# Reshaping a nanobody against a ketopantoate reductase domain protein

The target is a ketopantoate reductase C-terminal domain-containing protein from Actinomycetota. Its site spans helices and a loop, mixing charged and hydrophobic side chains.

Target sequence: MDSAGFGGIDSMREEQLRLMNEEINEVIRRRGDRGAAELVPGVEAVMRRYGVPEPATEGLIQWIDKAIASAETTGAG

Starting nanobody: QVQLQESGGGLVQAGGSLRLSCAVSGIDSALALIYWYRQAPGKQRELVAIIIPGDTALYADSAKGRFTISRDNTKNTVYLQMDNLKPEDTAVYYCNAYYGRRDYWGQGTQVTVSS

A model of the two together, with the target as the first chain:
Amino acid sequence: MDSAGFGGIDSMREEQLRLMNEEINEVIRRRGDRGAAELVPGVEAVMRRYGVPEPATEGLIQWIDKAIASAETTGAG
Amino acid sequence: QVQLQESGGGLVQAGGSLRLSCAVSGIDSALALIYWYRQAPGKQRELVAIIIPGDTALYADSAKGRFTISRDNTKNTVYLQMDNLKPEDTAVYYCNAYYGRRDYWGQGTQVTVSS
């Protein structure tokens, strides 16, 4: 990446966040029959590895529930 | 089918405030990475703020302490509250959604900050 001195602030950070998002989506995709509460540690581990502040556990569970429901609806189609 | 539409731009005096909106349709915005970018004439597009899963917000150094990204789930809309605006904030502001390994862009909204 030759954009460290140019481009938007945190351009390397931007790419890392996209990668983080893909890893989180993969945790959800590979969930099997696990529910959101069981996925929290895996999602938190990804966020921690990328240096991103973790939301409160209850909020994260609610978000993962939404993501699971969306994946099931989109995948059904 | 995924569409983003920015609004809320305009002319404002230095020190003033604006709230930009990014109305999202076709997906639940909570499931995407939502970015605000800006681009001033003759400059590269730059990241301003990101809202990620669980509503965690991250900001470029130029935005910290002055700008706030947020989401209203009832309206499927992401906001950028911009306070203490400066002439150097003058730019076209774009929202972007990263979802399903694809980028979706709005058409942009002009923000002009006069001294």

All structures and binding outcomes here are a prediction model's plausible guesses, and none is measured. Each trial swaps binder residues in the template, the best design so far.

## Trial 1: Ala30 to Asp

Problem: In CDR1, Ala30 hydrogen-bonds through its backbone to target Trp63. Is binding preserved with Asp here?

Solution: Yes, essentially preserved in the prediction, and the template stays. Asp30 keeps that bond and adds a salt bridge to target Lys66, perhaps offset by the cost of shedding water.

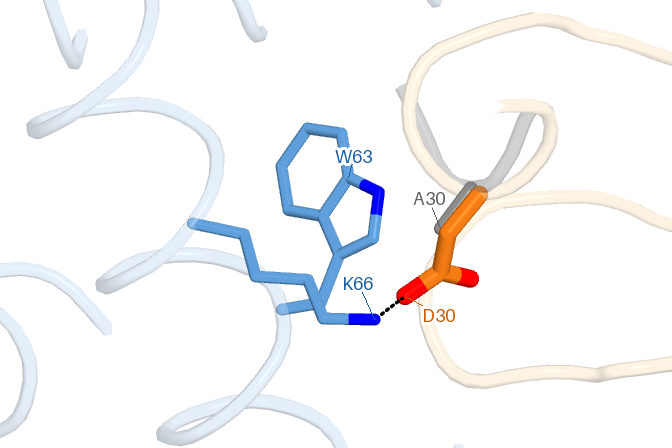
Ala30 to Asp, with the old side chain gray, the new one orange, and target Trp63 and Lys66 blue. Here and below, any dashes link polar atoms that lie close in one sampled model; a bond that most other predictions lack is treated as absent in the text.

## Trial 2: Leu58 to Met

Problem: Leu58 in CDR2 rests against target Leu17. Predict the consequence of Met for engagement.

Solution: No real change is predicted, so Leu stays. Met touches the same residue, apparently an equivalent hydrophobic partner.

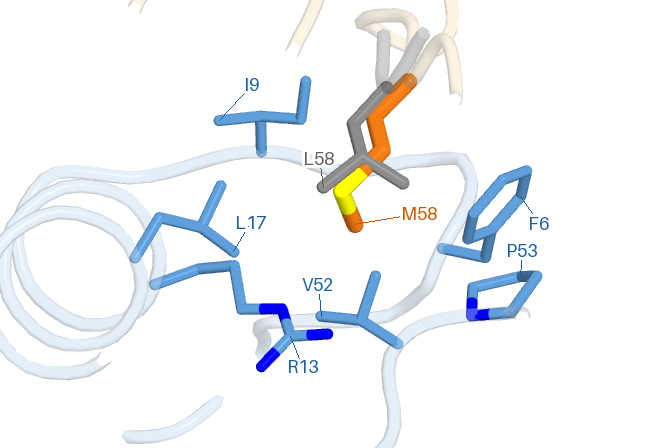
Leu58 to Met, near target Arg13 and Leu17.

## Trial 3: Thr56 to Phe

Problem: Thr56 in CDR2 touches target Pro53 and hydrogen-bonds to its backbone. Would Phe make a stronger or weaker binder?

Solution: Much weaker, by prediction, and the swap is dropped. The binder cannot be placed reliably. Losing the hydroxyl may matter, since Phe has no polar substitute.

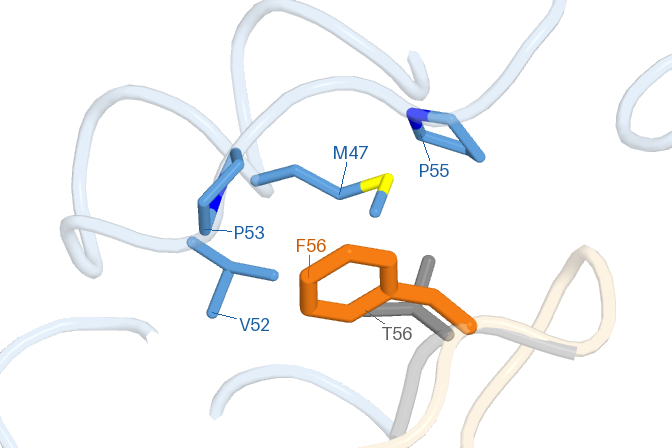
Thr56 to Phe, near target Val52 and Pro53.

## Trial 4: Gly54 to Asp

Problem: Gly54 in CDR2 grazes target Pro55 and Trp63. Is binding preserved with Asp?

Solution: No, predicted binding falls sharply, so Gly stays. No dependable binding arrangement emerges, possibly because a negative charge suits these hydrophobic surroundings poorly.

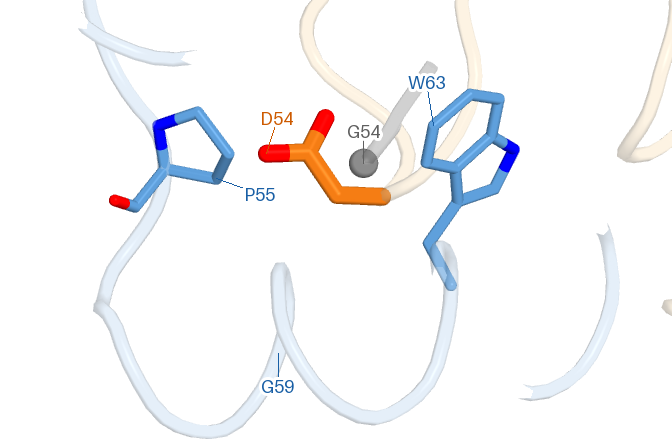
Gly54 to Asp, overlaid on the template's pose near target Pro55 and Trp63.

## Trial 5: Gly54 to Trp, Asn96 to Trp, Tyr98 to Arg

Problem: Gly54 skims target Pro55 and Trp63. In CDR3, Asn96 brushes target Arg18, while Tyr98 touches it and hydrogen-bonds to target Glu22. Predict engagement after these swaps.

Solution: Weaker engagement is expected, and the template stays. Trp54 reaches a hydrophobic patch, but Trp96 finds no stable partner and Arg98 puts positive charge near target Arg18. The binder shifts, losing Tyr37's bond to target Glu14 and Asp103's salt bridge to target Arg18. Repulsion may contribute, though no swap is isolated.

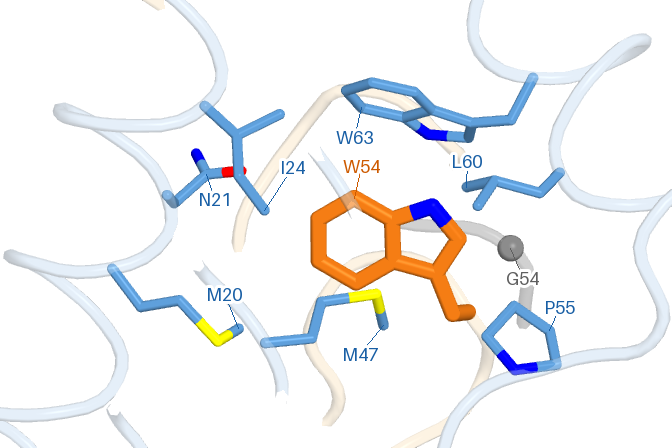
Gly54 to Trp, among target Met20, Ile24, Met47, Leu60 and Trp63.

## Trial 6: Pro53 to Phe

Problem: The binder's Pro53, in CDR2, lies against target Trp63. Would Phe bind more strongly or weakly?

Solution: More strongly, the model predicts, and this becomes the template. Phe53 contacts target Met20, Ile24, Met47, Leu60 and Trp63. Burying its ring probably outweighs the lost contact between binder Ile52 and target Val52.

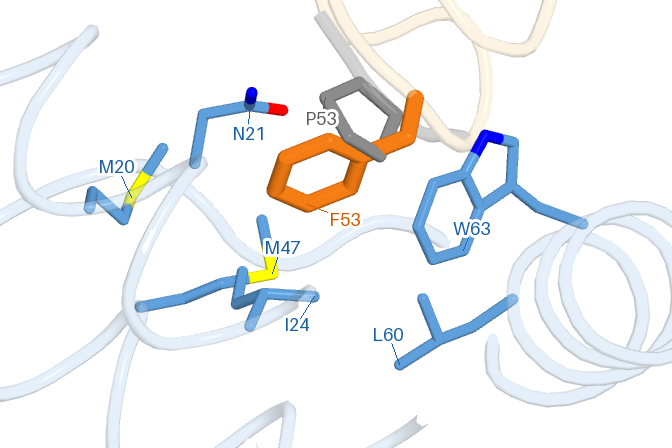
Binder Pro53 to Phe, among target Met20, Ile24, Met47, Leu60 and Trp63.

## Trial 7: Leu33 to Phe, Asn96 to Ser, Arg101 to Lys

Problem: Leu33 in CDR1 touches target Leu17, Arg18 and Asn21. In CDR3, Asn96 grazes target Arg18 and Arg101 salt-bridges target Glu22. Do these swaps preserve binding?

Solution: No, predicted binding is reduced, and none is kept. Positions 33 and 96 lose touch with target Arg18, and Lys101 scarcely reaches target Glu22. The missing salt bridge is one plausible cause.

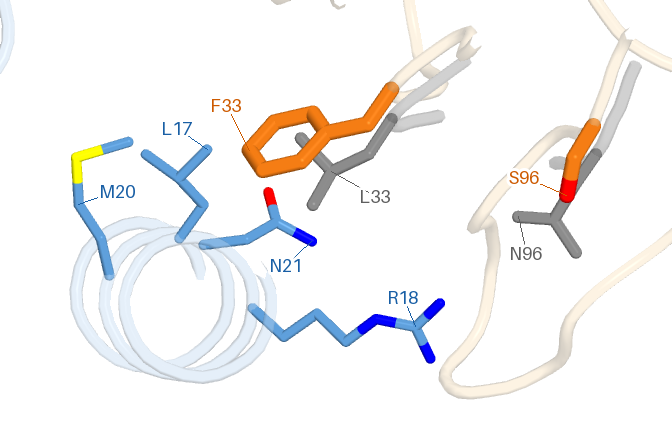
Leu33 to Phe and Asn96 to Ser, near target Leu17, Arg18 and Asn21.

## Trial 8: Ala30 to Asp, Tyr35 to His, Leu58 to Ile

Problem: Ala30's backbone bonds to target Trp63, Tyr35 in CDR1 touches target Glu14, and Leu58 meets target Leu17 and Pro53. Predict the combined effect on engagement.

Solution: Stronger engagement is predicted, and all three enter the template. Asp30 salt-bridges target Lys66, His35 adds a hydrogen bond to target Arg18, and Ile58 lies against target Arg13 and Leu17. Neighboring contacts grow too. The gains may be cumulative, as Asp30 alone makes little difference in the starting design.

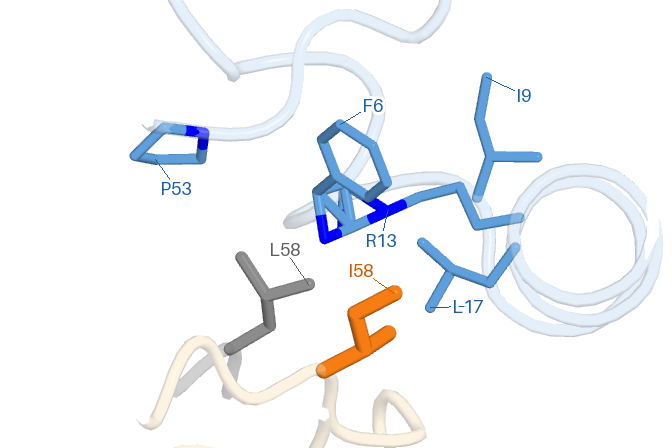
Leu58 to Ile, near target Arg13, Leu17 and Pro53.

## Trial 9: Asp28 to Gln, Gly54 to Asn, Arg102 to Val

Problem: Asp28 in CDR1 salt-bridges target Lys66, Gly54 brushes target Pro55, and Arg102 in CDR3 has no lasting contact. Is the variant stronger or weaker?

Solution: Neither; predicted binding is comparable, and the template stays. Asn54 hydrogen-bonds to target Pro53's backbone, Gln28 gives up the salt bridge, and Val102 remains unengaged. Binder Phe53 and Ile58 lose some packing, so gains and losses may cancel.

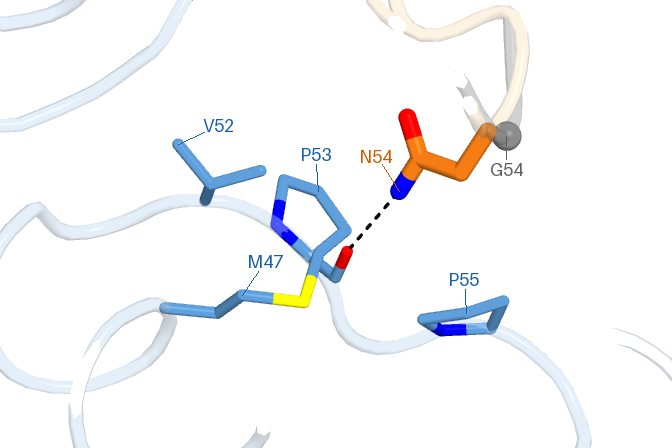
Gly54 to Asn, near target Pro53 and Pro55.

## Trial 10: Asp28 to Gln

Problem: Asp28 touches and pairs charges with target Lys66. Is binding preserved with Gln alone?

Solution: Yes, modelled binding is essentially preserved, and Asp stays. Gln keeps the contact without the salt bridge, perhaps tolerable because binder Asp30 also pairs with that lysine.

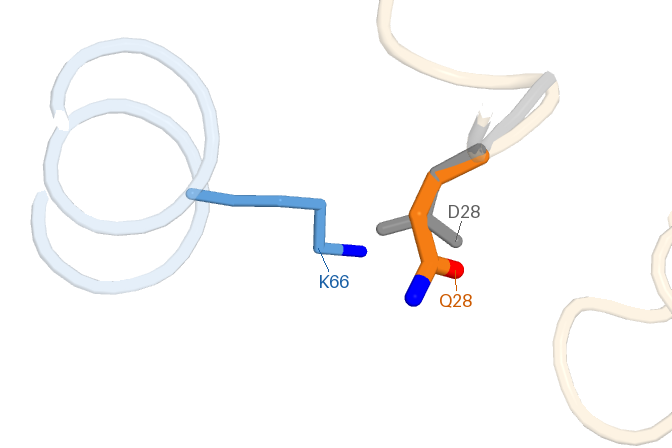
Asp28 to Gln, beside target Lys66.

## Trial 11: Thr56 to Tyr

Problem: Thr56 now only skims target Val52 and Pro53. Predict the consequence of Tyr.

Solution: Stronger engagement is expected, and Tyr56 joins the template. Its ring settles against both residues, and it hydrogen-bonds to target Arg13. The hydroxyl may explain the contrast with Phe in trial 3, although the template also differs.

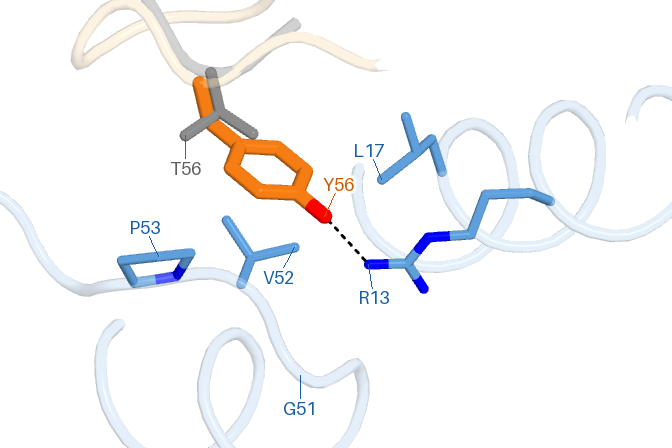
Thr56 to Tyr, near target Arg13, Val52 and Pro53.

## Trial 12: Asp30 to Pro, Tyr56 to Asn, Ile58 to Asn

Problem: Asp30 bonds to target Trp63 and Lys66, Tyr56 engages target Arg13, Val52 and Pro53, and Ile58 touches target Arg13 and Leu17. Would these swaps strengthen or weaken binding?

Solution: Weaken it greatly, by prediction, so all are dropped. Pro30 still packs but loses the hydrogen bond and salt bridge, both asparagines make only glancing contact, and the binder shifts. Proline's lack of a backbone NH and the loss of hydrophobic bulk may both contribute.

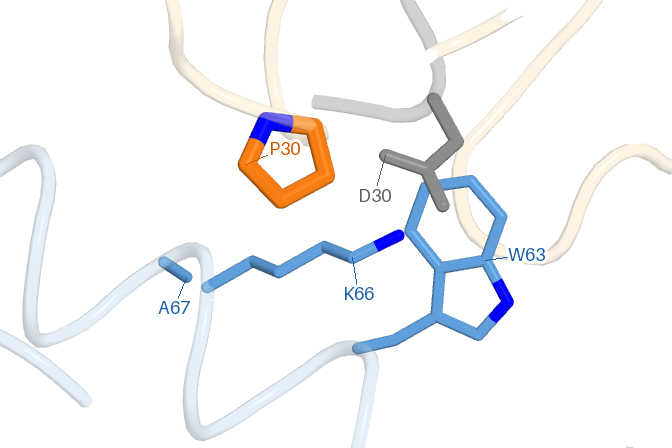
Asp30 to Pro, near target Trp63, Lys66 and Ala67.

## Trial 13: Leu33 to Gly, Phe53 to His, Tyr56 to Gly

Problem: Leu33 meets target Leu17, Arg18 and Asn21, Phe53 covers the hydrophobic patch, and Tyr56 spans target Arg13, Val52 and Pro53. Is binding preserved in this variant?

Solution: No, predicted binding drops steeply, and the template stays. The model finds no convincing placement. Two glycines and a smaller, more polar ring probably remove too much packing.

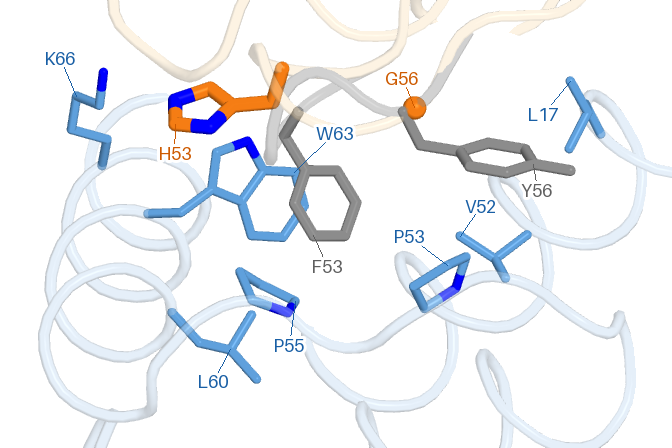
Phe53 to His and Tyr56 to Gly, overlaid on the template's pose near target Val52, Pro53 and Trp63.

## Trial 14: Asp28 to Gln

Problem: In the current template, Asp28 touches target Lys66 without a salt bridge. Predict engagement with Gln.

Solution: Far weaker engagement is predicted, so Asp stays. Gln28 holds no stable contact, while binder Tyr98 gains packing against target Glu22. These small changes do not explain so large a drop for a swap tolerated in trial 10.

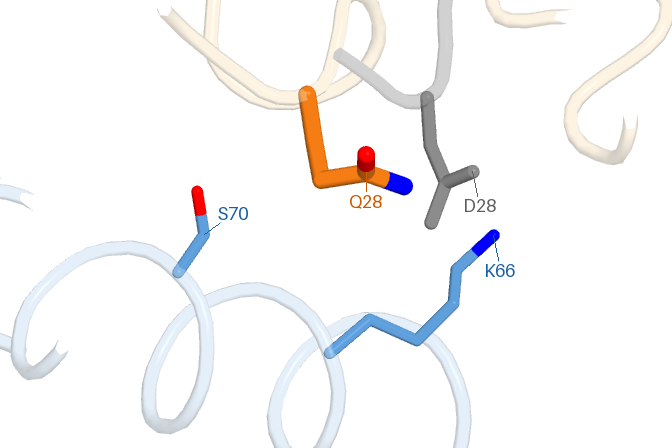
Asp28 to Gln, near target Lys66 and Ser70.

## Trial 15: Gly54 to Asn

Problem: Gly54 lightly touches target Pro55. Would Asn alone make a stronger or weaker binder?

Solution: Neither; computed binding is comparable, and Gly stays. Asn54 bonds to target Pro53's backbone and rests on target Pro55, but binder Phe53 loses target Ile24, possibly an even trade.

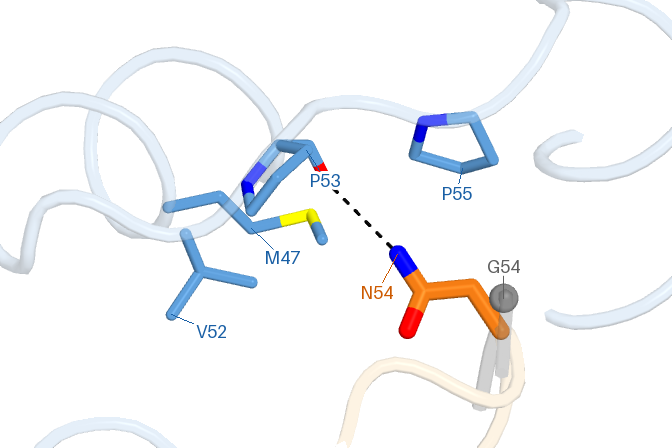
Gly54 to Asn, beside target Val52, Pro53 and Pro55.

## Trial 16: Leu33 to Val

Problem: Leu33 contacts target Leu17, Arg18 and Asn21. Is binding preserved with Val?

Solution: Yes, essentially preserved in the model, and Leu stays. Val33 reaches only target Asn21, but neighbors may compensate: Leu31's backbone bonds to that residue, Ile52 meets target Val52, and Tyr56 reaches target Leu17.

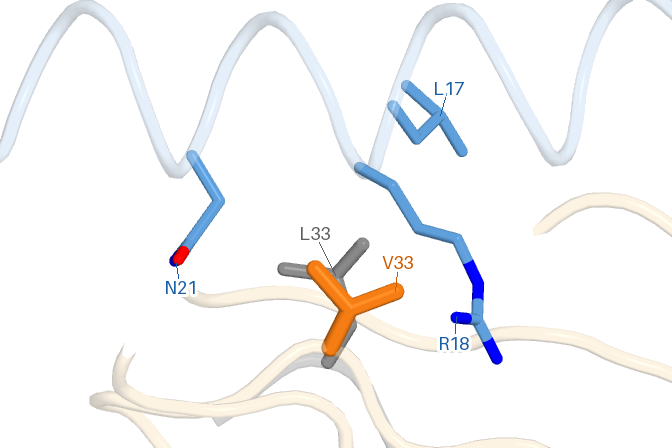
Leu33 to Val, near target Leu17, Arg18 and Asn21.

## The resulting design

The best design carries Ala30 to Asp, Tyr35 to His, Pro53 to Phe, Thr56 to Tyr and Leu58 to Ile. It is predicted to bind far better than the starting nanobody, with a confidently modelled interface.

Final sequence: QVQLQESGGGLVQAGGSLRLSCAVSGIDSDLALIHWYRQAPGKQRELVAIIIFGDYAIYADSAKGRFTISRDNTKNTVYLQMDNLKPEDTAVYYCNAYYGRRDYWGQGTQVTVSS

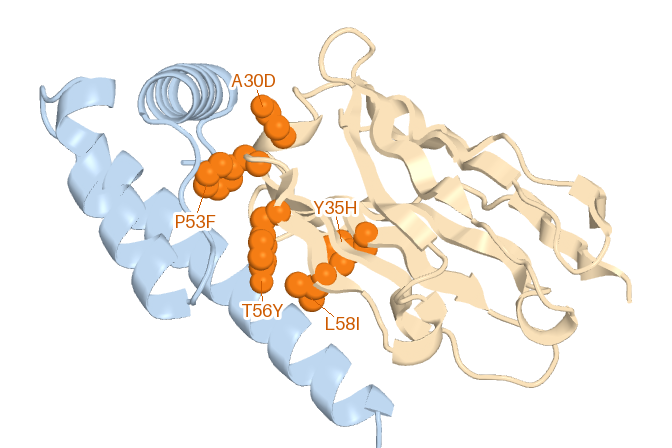
The whole final complex, with the target pale blue, the binder pale orange and the swapped side chains as orange spheres.

## What does this target want from a binder?

The predictions favor two aromatic residues in CDR2, each supported by a single swap: Phe53 in the hydrophobic patch around target Trp63, and Tyr56 against the target loop with a hydrogen bond to target Arg13. Aliphatic side chains suit binder positions 33 and 58.

Around this core, they favor complementary polar partners: Asp30 for target Lys66, His35 and Asp103 for target Arg18, Tyr37 for target Glu14, and Tyr98 and Arg101 for target Glu22. This evidence comes mostly from contacts and combined swaps.

They disfavor Asp at binder position 54, where Gly or Asn serves, and Phe at 56 in the starting design. Combined swaps also caution against positive charge near target Arg18 and against stripping hydrophobic bulk from the core. Asp28 is safer kept, since Gln is predicted to be harmless in one template and very costly in another.